# A helical minibinder on the surface of a bacterial thioredoxin

The starting design is a 74-residue minibinder that lays its third and fourth helices against a bacterial thioredoxin.

Target sequence: MTIATTSDSRFAADVLGSDLPVLVDFTAERCGPCRMIAPVLEQIAAEHQGRMRILSLDVAANPVTTGEYQVMGTPTLALFVGGERVVRLVGAKSRVAILREVEPHLPGENR

Starting binder: SELKERAIRAFEEVFAESGPGEAPREFLRKLREGEPSERFIRIALKQADMMESMSPEEREEGARDLIYLLDRLR

Here is the predicted structure of the unmutated complex.
Amino acid sequence: MTIATTSDSRFAADVLGSDLPVLVDFTAERCGPCRMIAPVLEQIAAEHQGRMRILSLDVAANPVTTGEYQVMGTPTLALFVGGERVVRLVGAKSRVAILREVEPHLPGENR
Amino acid sequence: SELKERAIRAFEEVFAESGPGEAPREFLRKLREGEPSERFIRIALKQADMMESMSPEEREEGARDLIYLLDRLR
């Protein structure tokens, strides 16, 4: 499953106003670790349809959101629930490490 | 309400750049005339702060997205 993008102008609607938890991948071009976690995020997105959305945001093209949430390096994963950031993971993390932090915030596994 | 009035003032200021487009005017109209939820107002206020650093084109797109969100969260 391909990860859709968001932007400074779309962030309020895509992320803050979402009725599902949203995991935002703050990413960059020319970032080896960012490329390493992309397939992991695609797998997680496919496995959790209906429980959360995963979106990416390019930090160079979107300095306003990047600055607001104090993202200092890429990749950084941030989980938003009800408009609030509840998880921040800095650096390339394994699938297990990501899900350990994210899963407690998701609605139940049955849709 | 006080939160609604804060949001109106914030967006009037952000959209004060000369010749605001159709979406900013429509958003302000809907905001003034409606009774938006507190959840929406808090999201909108954060977006207004962020819009101060955006281009006019980005603000126009953002206003369209806020109209969509307002209709959805009313």

The site comprises two helical stretches of the target, around Asp8 to Gly17 and Val64 to Tyr69, and the loop bearing Ser18 and Asp19. Binder helix 3 spans both stretches, Met54 follows in a loop, and helix 4 runs past the target's Ser9, Arg10, Ala13 and Gly17.

The structures here are computed, so every effect on binding is a prediction, not a measurement. Each variant is made from, and compared with, the best design so far, which I call the template.

## The middle of helix 3

The first variant carries Q47M, and the predicted verdict is neutral for binding. The binder's Gln47 hydrogen-bonds to the backbone of target Ser9 and rests on Ala12; methionine gives up the bond and lies against both residues. Binder Met50 and Met54 gain contacts with target Glu68 and Val64, respectively, while binder Glu61 loses its packing on Ser9. Gains and losses seem to cancel, and the template stays.

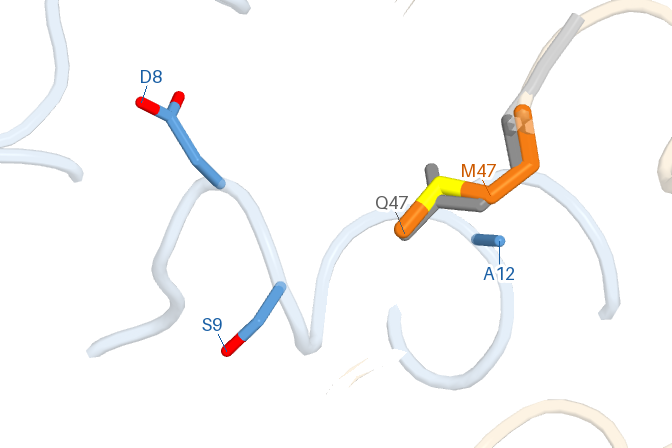
Q47M beside target Asp8, Ser9 and Ala12, with the old side chain gray, the new one orange and the target's residues blue. Only one of the repeated predictions is pictured each time, with dashes for its possible hydrogen bonds; the text follows the consensus of the predictions, so the two can differ.

The K46F form of the binder is predicted to grip the target less tightly. Lys46 forms a salt bridge with target Glu68, and with phenylalanine there the binder has no reliable placement. An aromatic ring cannot replace the positive charge, which is the likely cost.

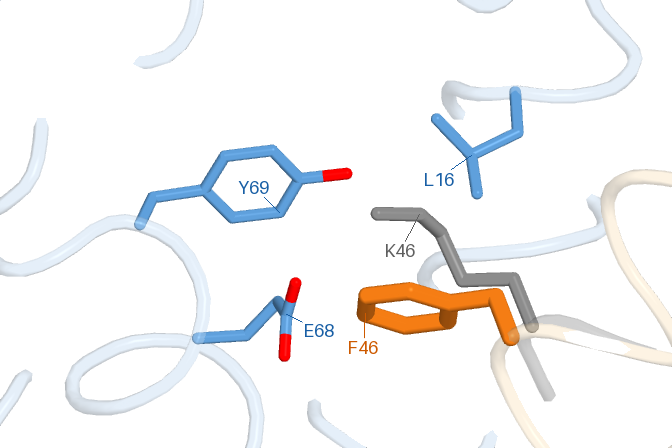
K46F with target Leu16, Glu68 and Tyr69.

The binder with M50N and G62H underperforms the template in the model. Its Met50 had covered target Val64 and Thr65, while Gly62 only grazed Ser9. The variant's pose is uncertain. Asparagine may be too short and polar for that patch, or histidine too bulky for the space glycine leaves.

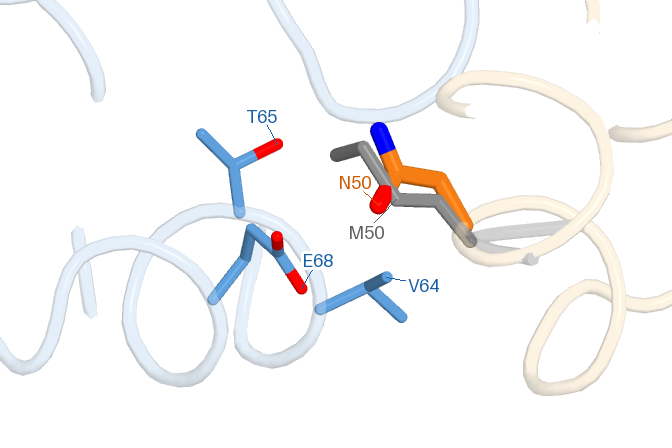
M50N, laid onto the earlier design's pose, with target Val64, Thr65 and Glu68.

## Helix 4, position 47 and the periphery

Given E58Q and Y68E, the binder is expected to bind more readily, and this becomes the template. Binder position 58 goes from brushing target Ser9 to brushing Asp8 and Ser9, and position 68 has no steady contact before or after. Removing a negative charge near Asp8 could help, but the contacts do not explain the gain.

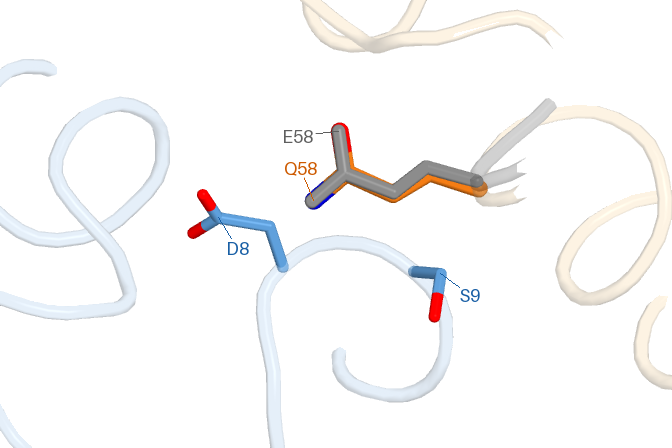
E58Q with target Asp8 and Ser9.

For Q58H with R72L, the computed verdict is strongly destabilizing for binding. Binder Gln58 was marginal to the interface, but Arg72 donated a hydrogen bond to the backbone of target Gly17 and paired with Asp19. Leucine can do neither, and no convincing pose emerges. I suspect the lost arginine, though histidine may contribute.

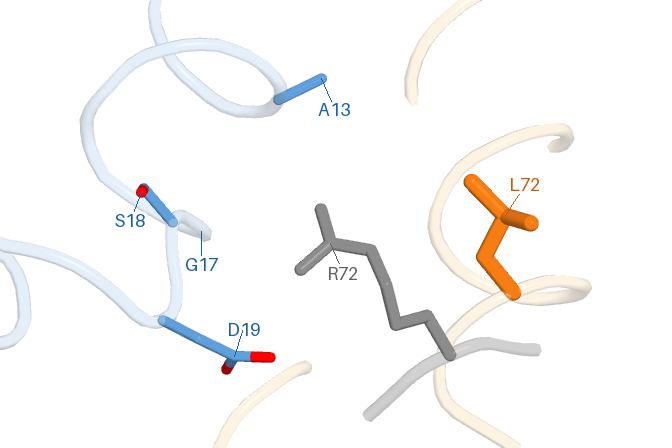
R72L with target Ala13, Gly17, Ser18 and Asp19.

The form with L3E and Q47M is predicted to grip more tightly, and both are carried forward. Binder position 3, in helix 1, makes no steady target contact either way. Met47 again trades the hydrogen bond to target Ser9 for packing on Ser9 and Ala12. Binder Met50 picks up target Glu68, Met54 shifts from Ser9 to Val64, and the salt bridge to target Arg10 passes from binder Glu61 to Asp65. Since Q47M was neutral earlier, the gain could reflect L3E, the changed template or the combination.

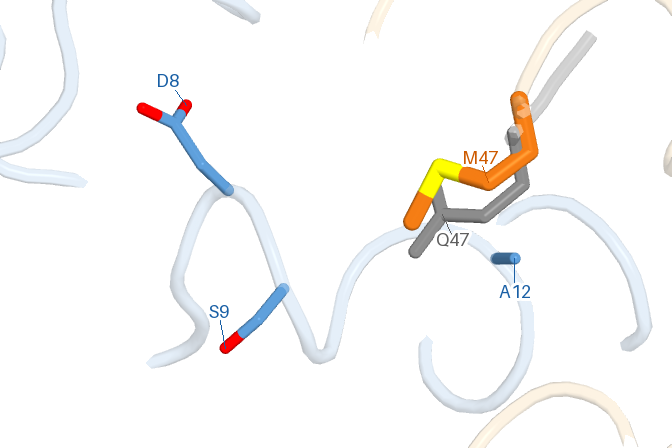
Q47M with target Asp8, Ser9 and Ala12.

The binder with P20L is predicted to outbind the template and replaces it. Neither residue at this loop position steadily touches the target. Contacts offer no explanation, although replacing a conformationally restricted proline could alter how the binder's helices settle.

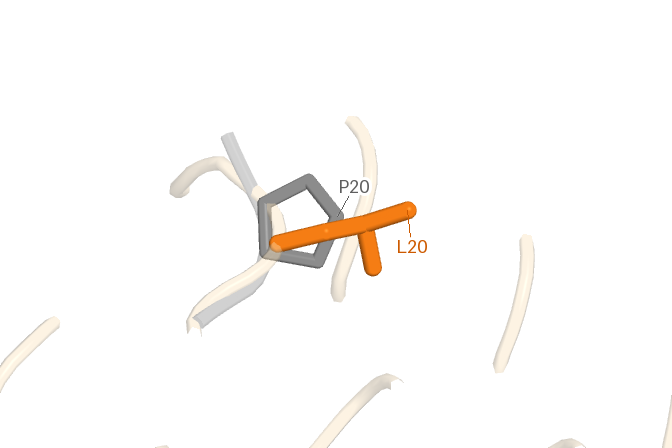
P20L, with no target residue close enough to be drawn.

## Both ends of the site and the face between

With M47R and R72Y, the binder is expected to bind far less readily. In this template, Met47 lies on target Ala12 and Arg72 hydrogen-bonds to the backbone of Ala13 and Gly17. The variant cannot be placed with confidence. Either mutation could be responsible: one puts a charge on a nonpolar contact, and the other removes a group well suited to backbone carbonyls.

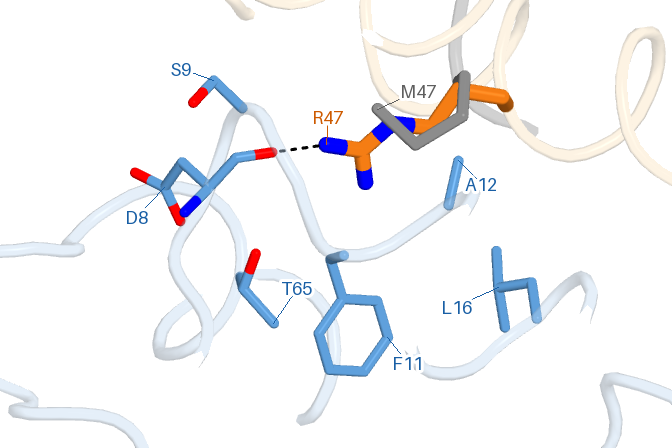
M47R with target Asp8, Ser9, Phe11, Ala12, Leu16 and Thr65.

M54K with E61A is computed to be strongly destabilizing for binding, with no dependable pose. Binder Met54 had nestled against target Asp8 and Val64, and Glu61 had both touched and hydrogen-bonded to Ser9. Lysine might seem a match for Asp8, but its charge probably suits Val64 poorly, and alanine forfeits the hydrogen bond.

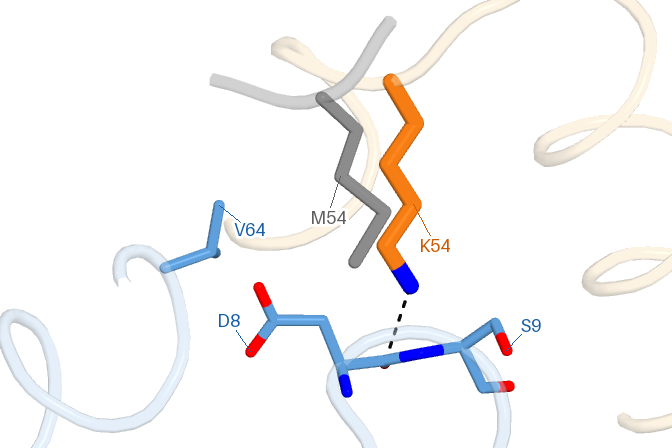
M54K with target Asp8, Ser9 and Val64.

The form with R39V and K46N should, by the model, grip much less tightly. Binder Arg39 reached the backbone of target Ser18, while Lys46 lay along Glu68 and Tyr69 and paired with the glutamate. Both replacements are short and uncharged, and the binder's position becomes uncertain, plausibly because helix 3 loses two polar tethers at once.

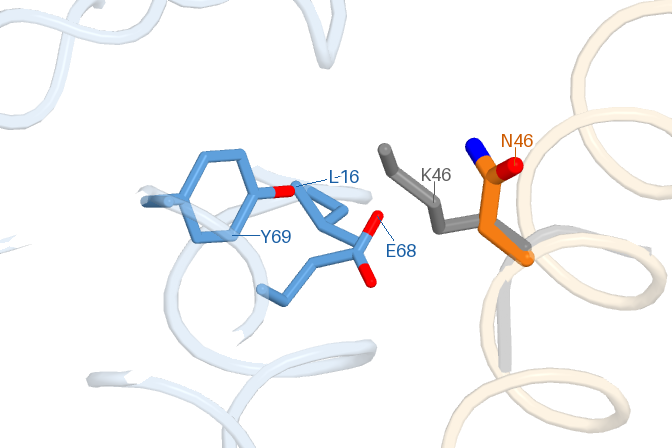
K46N, laid onto the earlier design's pose, with target Leu16, Glu68 and Tyr69.

The binder with R39T and R72H falls far below the template in predicted binding, again without a trustworthy pose. Its two arginines had hydrogen-bonded to the target backbone, Arg39 at Ser18 and Arg72 at Ala13 and Gly17. Threonine and histidine can donate hydrogen bonds too, but they probably lack the reach.

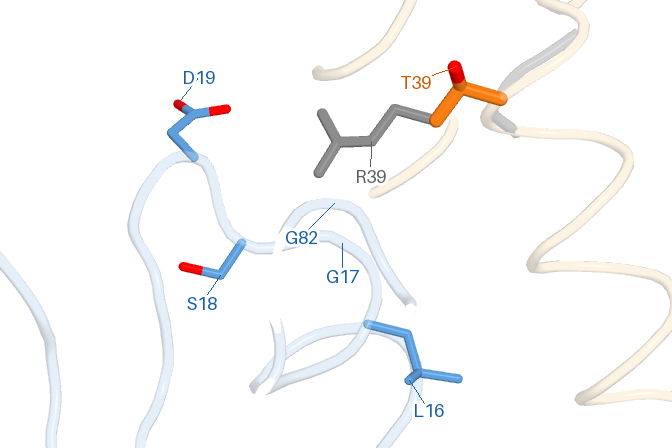
R39T with target Leu16, Gly17, Ser18, Asp19 and Gly82.

Given D49E, the binder is expected to bind about as before, and the template stays. Binder Asp49 sits close to the like charge of target Glu68, and so does the glutamate. An extra methylene presumably leaves any repulsion much the same.

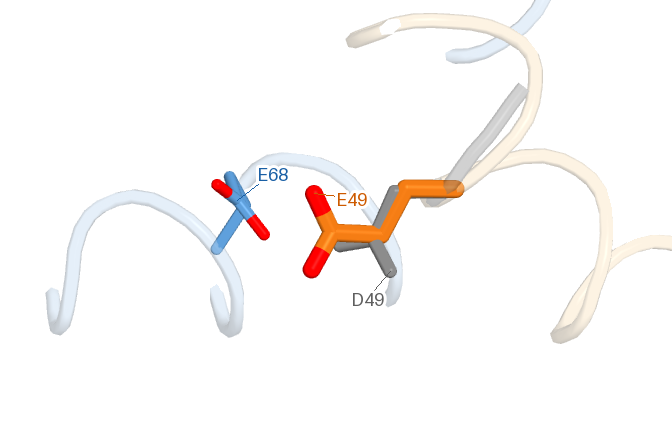
D49E with target Glu68.

## Around target Ser9, Ala12 and Ala13

For M54Y with D65N, the predicted verdict is destabilizing for binding. Binder Tyr54 keeps methionine's contacts with target Asp8 and Val64, adds Ser9 and hydrogen-bonds to the Asp8 backbone. Binder Asp65 had touched Ser9, Arg10 and Ala13, with a hydrogen bond to the Ala13 backbone; asparagine packs only against Arg10 and bonds to the Ser9 backbone instead. Losing a negative charge beside Arg10 may outweigh tyrosine's new contacts, though the two effects are not separated.

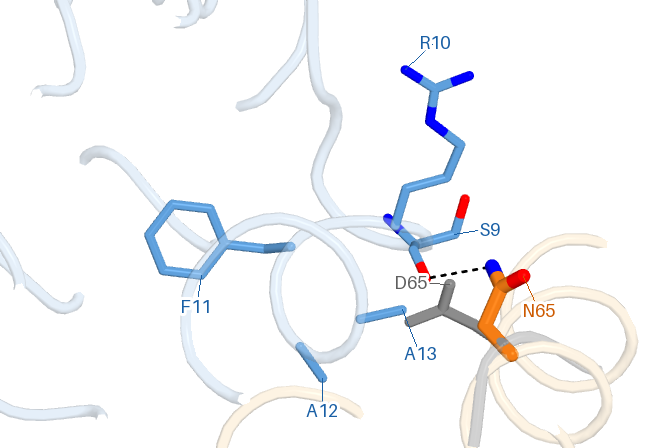
D65N with target Ser9, Arg10, Phe11, Ala12 and Ala13.

The form with M47L and D65N is predicted to grip far less tightly. Binder Leu47 still meets target Ala12, and Asn65 rearranges just as before. Binder Lys46 also loses target Tyr69, and Leu69 loses Ala12, suggesting that both helices sit less snugly.

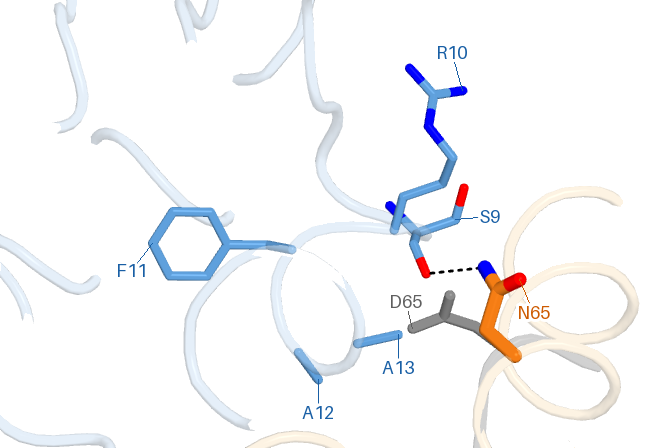
D65N with target Ser9, Arg10, Phe11, Ala12 and Ala13.

The binder with M47I alone underperforms the template in the model. Isoleucine touches target Ala12 as methionine does, so the contacts leave the loss unexplained. My inference is that a flexible, unbranched chain fits here better than one branched close to the backbone.

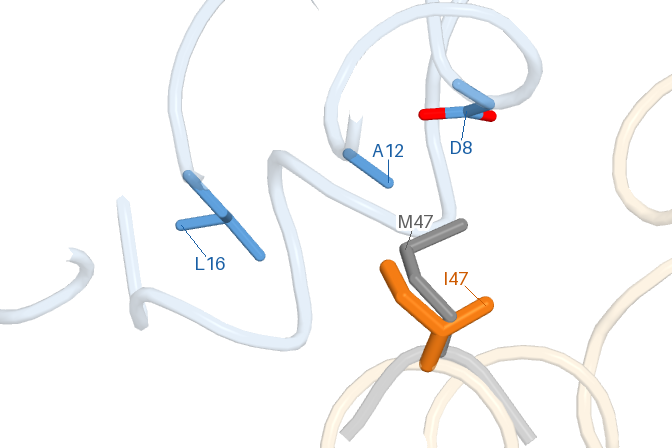
M47I with target Asp8, Ala12 and Leu16.

With M47L and G62S, the binder is expected to bind much less readily. Leu47 keeps target Ala12, and Ser62 skims Ser9 as glycine did. However, binder Asp65 loses its hydrogen bond to Ala13, and Leu69 again leaves Ala12. That last loss accompanies both M47L variants, hinting that leucine disturbs the packing, although it is never tested alone.

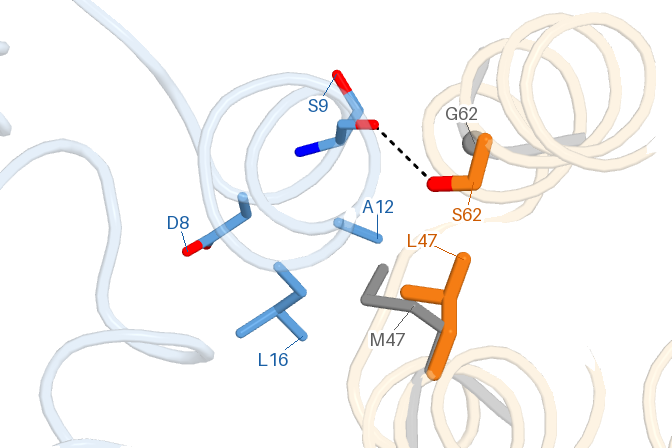
M47L and G62S with target Asp8, Ser9, Ala12 and Leu16.

## The flanks and the loop after helix 3

R42E with L69I is computed to be strongly destabilizing for binding, and the pose is unresolved. Binder Arg42 had only glanced off target Gly82 and Glu84, whereas Leu69 sat on Ala12 and Gly17. Charge reversal near Glu84 could repel, and isoleucine may fit those small residues less well.

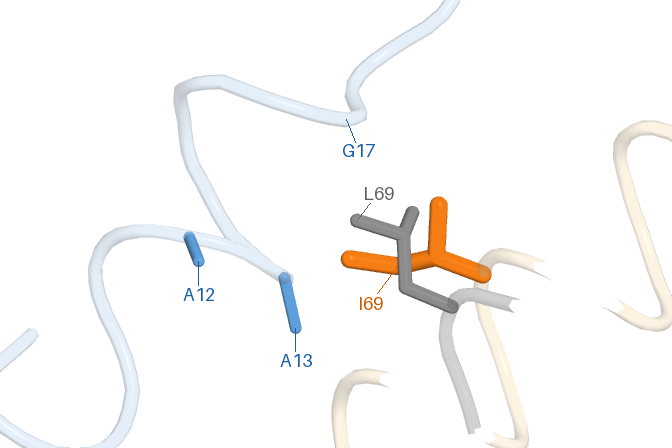
L69I with target Ala12, Ala13 and Gly17.

The form with P24A and M54F is predicted to grip more tightly and becomes the template. Binder position 24, in helix 2, has no steady target contact before or after. Phe54 retains target Asp8 and Val64 and adds Ser9, while binder Glu61 gives up its packing on that serine. The broad ring may cover this patch better, as tyrosine's similar contacts also suggest, but the proline replacement could contribute.

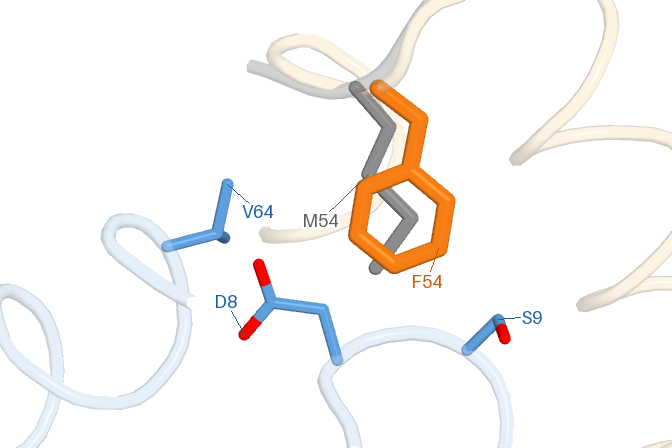
M54F with target Asp8, Ser9 and Val64.

The binder with E68Q and L69S falls far short of the template in predicted binding. The binder's Glu68, introduced earlier, by now forms a salt bridge with target Arg10, and Leu69 covers Ala12, Ala13 and Gly17. No credible pose remains, plausibly because a charge pair and a hydrophobic contact go together.

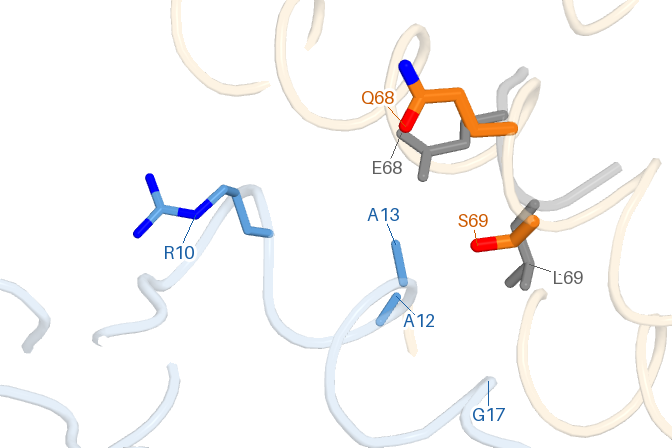
L69S and E68Q with target Arg10, Ala12, Ala13 and Gly17.

## What this surface asks of a binder

The best design carries L3E, P20L, P24A, Q47M, M54F, E58Q and Y68E. It is predicted to bind far better than the start, and its interface is modeled with confidence.

Final binder: SEEKERAIRAFEEVFAESGLGEAAREFLRKLREGEPSERFIRIALKMADMMESFSPEQREEGARDLIELLDRLR

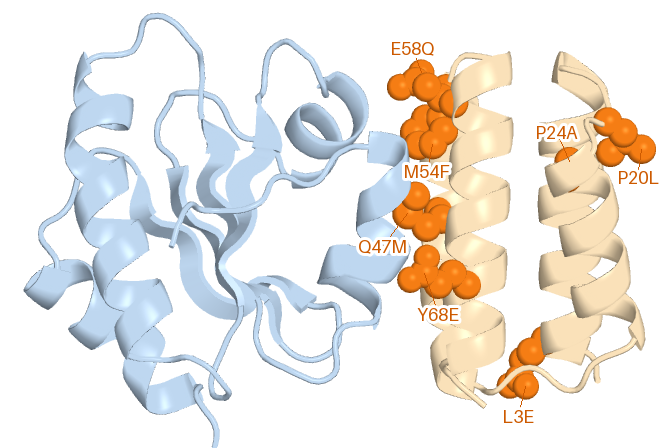
The whole final complex, with the target pale blue, the binder pale orange and the side chains that differ from the start as orange spheres.

The predictions favor a nonpolar center. Binder Ile43 rests on target Leu16, Met47 on Ala12, Met50 on Val64, Thr65 and Glu68, and Leu69 on Ala12, Ala13 and Gly17. Phe54, with Ser53 beside it, covers Val64 at one end. Shape appears to matter as well as hydrophobicity, since isoleucine at 47 fares worse than methionine.

Around that center, they favor long polar side chains and complementary charges. Binder Arg39 and Arg72 hydrogen-bond to the target backbone at Ala13, Gly17 and Ser18, and Arg39 also pairs with Asp19. Lys46 meets target Glu68, binder Asp65 and Glu68 meet target Arg10, and Glu61 hydrogen-bonds to Ser9.

The changes to avoid are shortening or neutralizing those charged side chains, putting charged or small polar residues into the center, branching position 47 and perhaps enlarging Gly62. Most of these warnings come from paired mutations, so they are less certain for any single position. The loss with K46F, the loss with M47I and the gain with P20L each stand alone, and P20L suggests that residues away from the interface also deserve attention.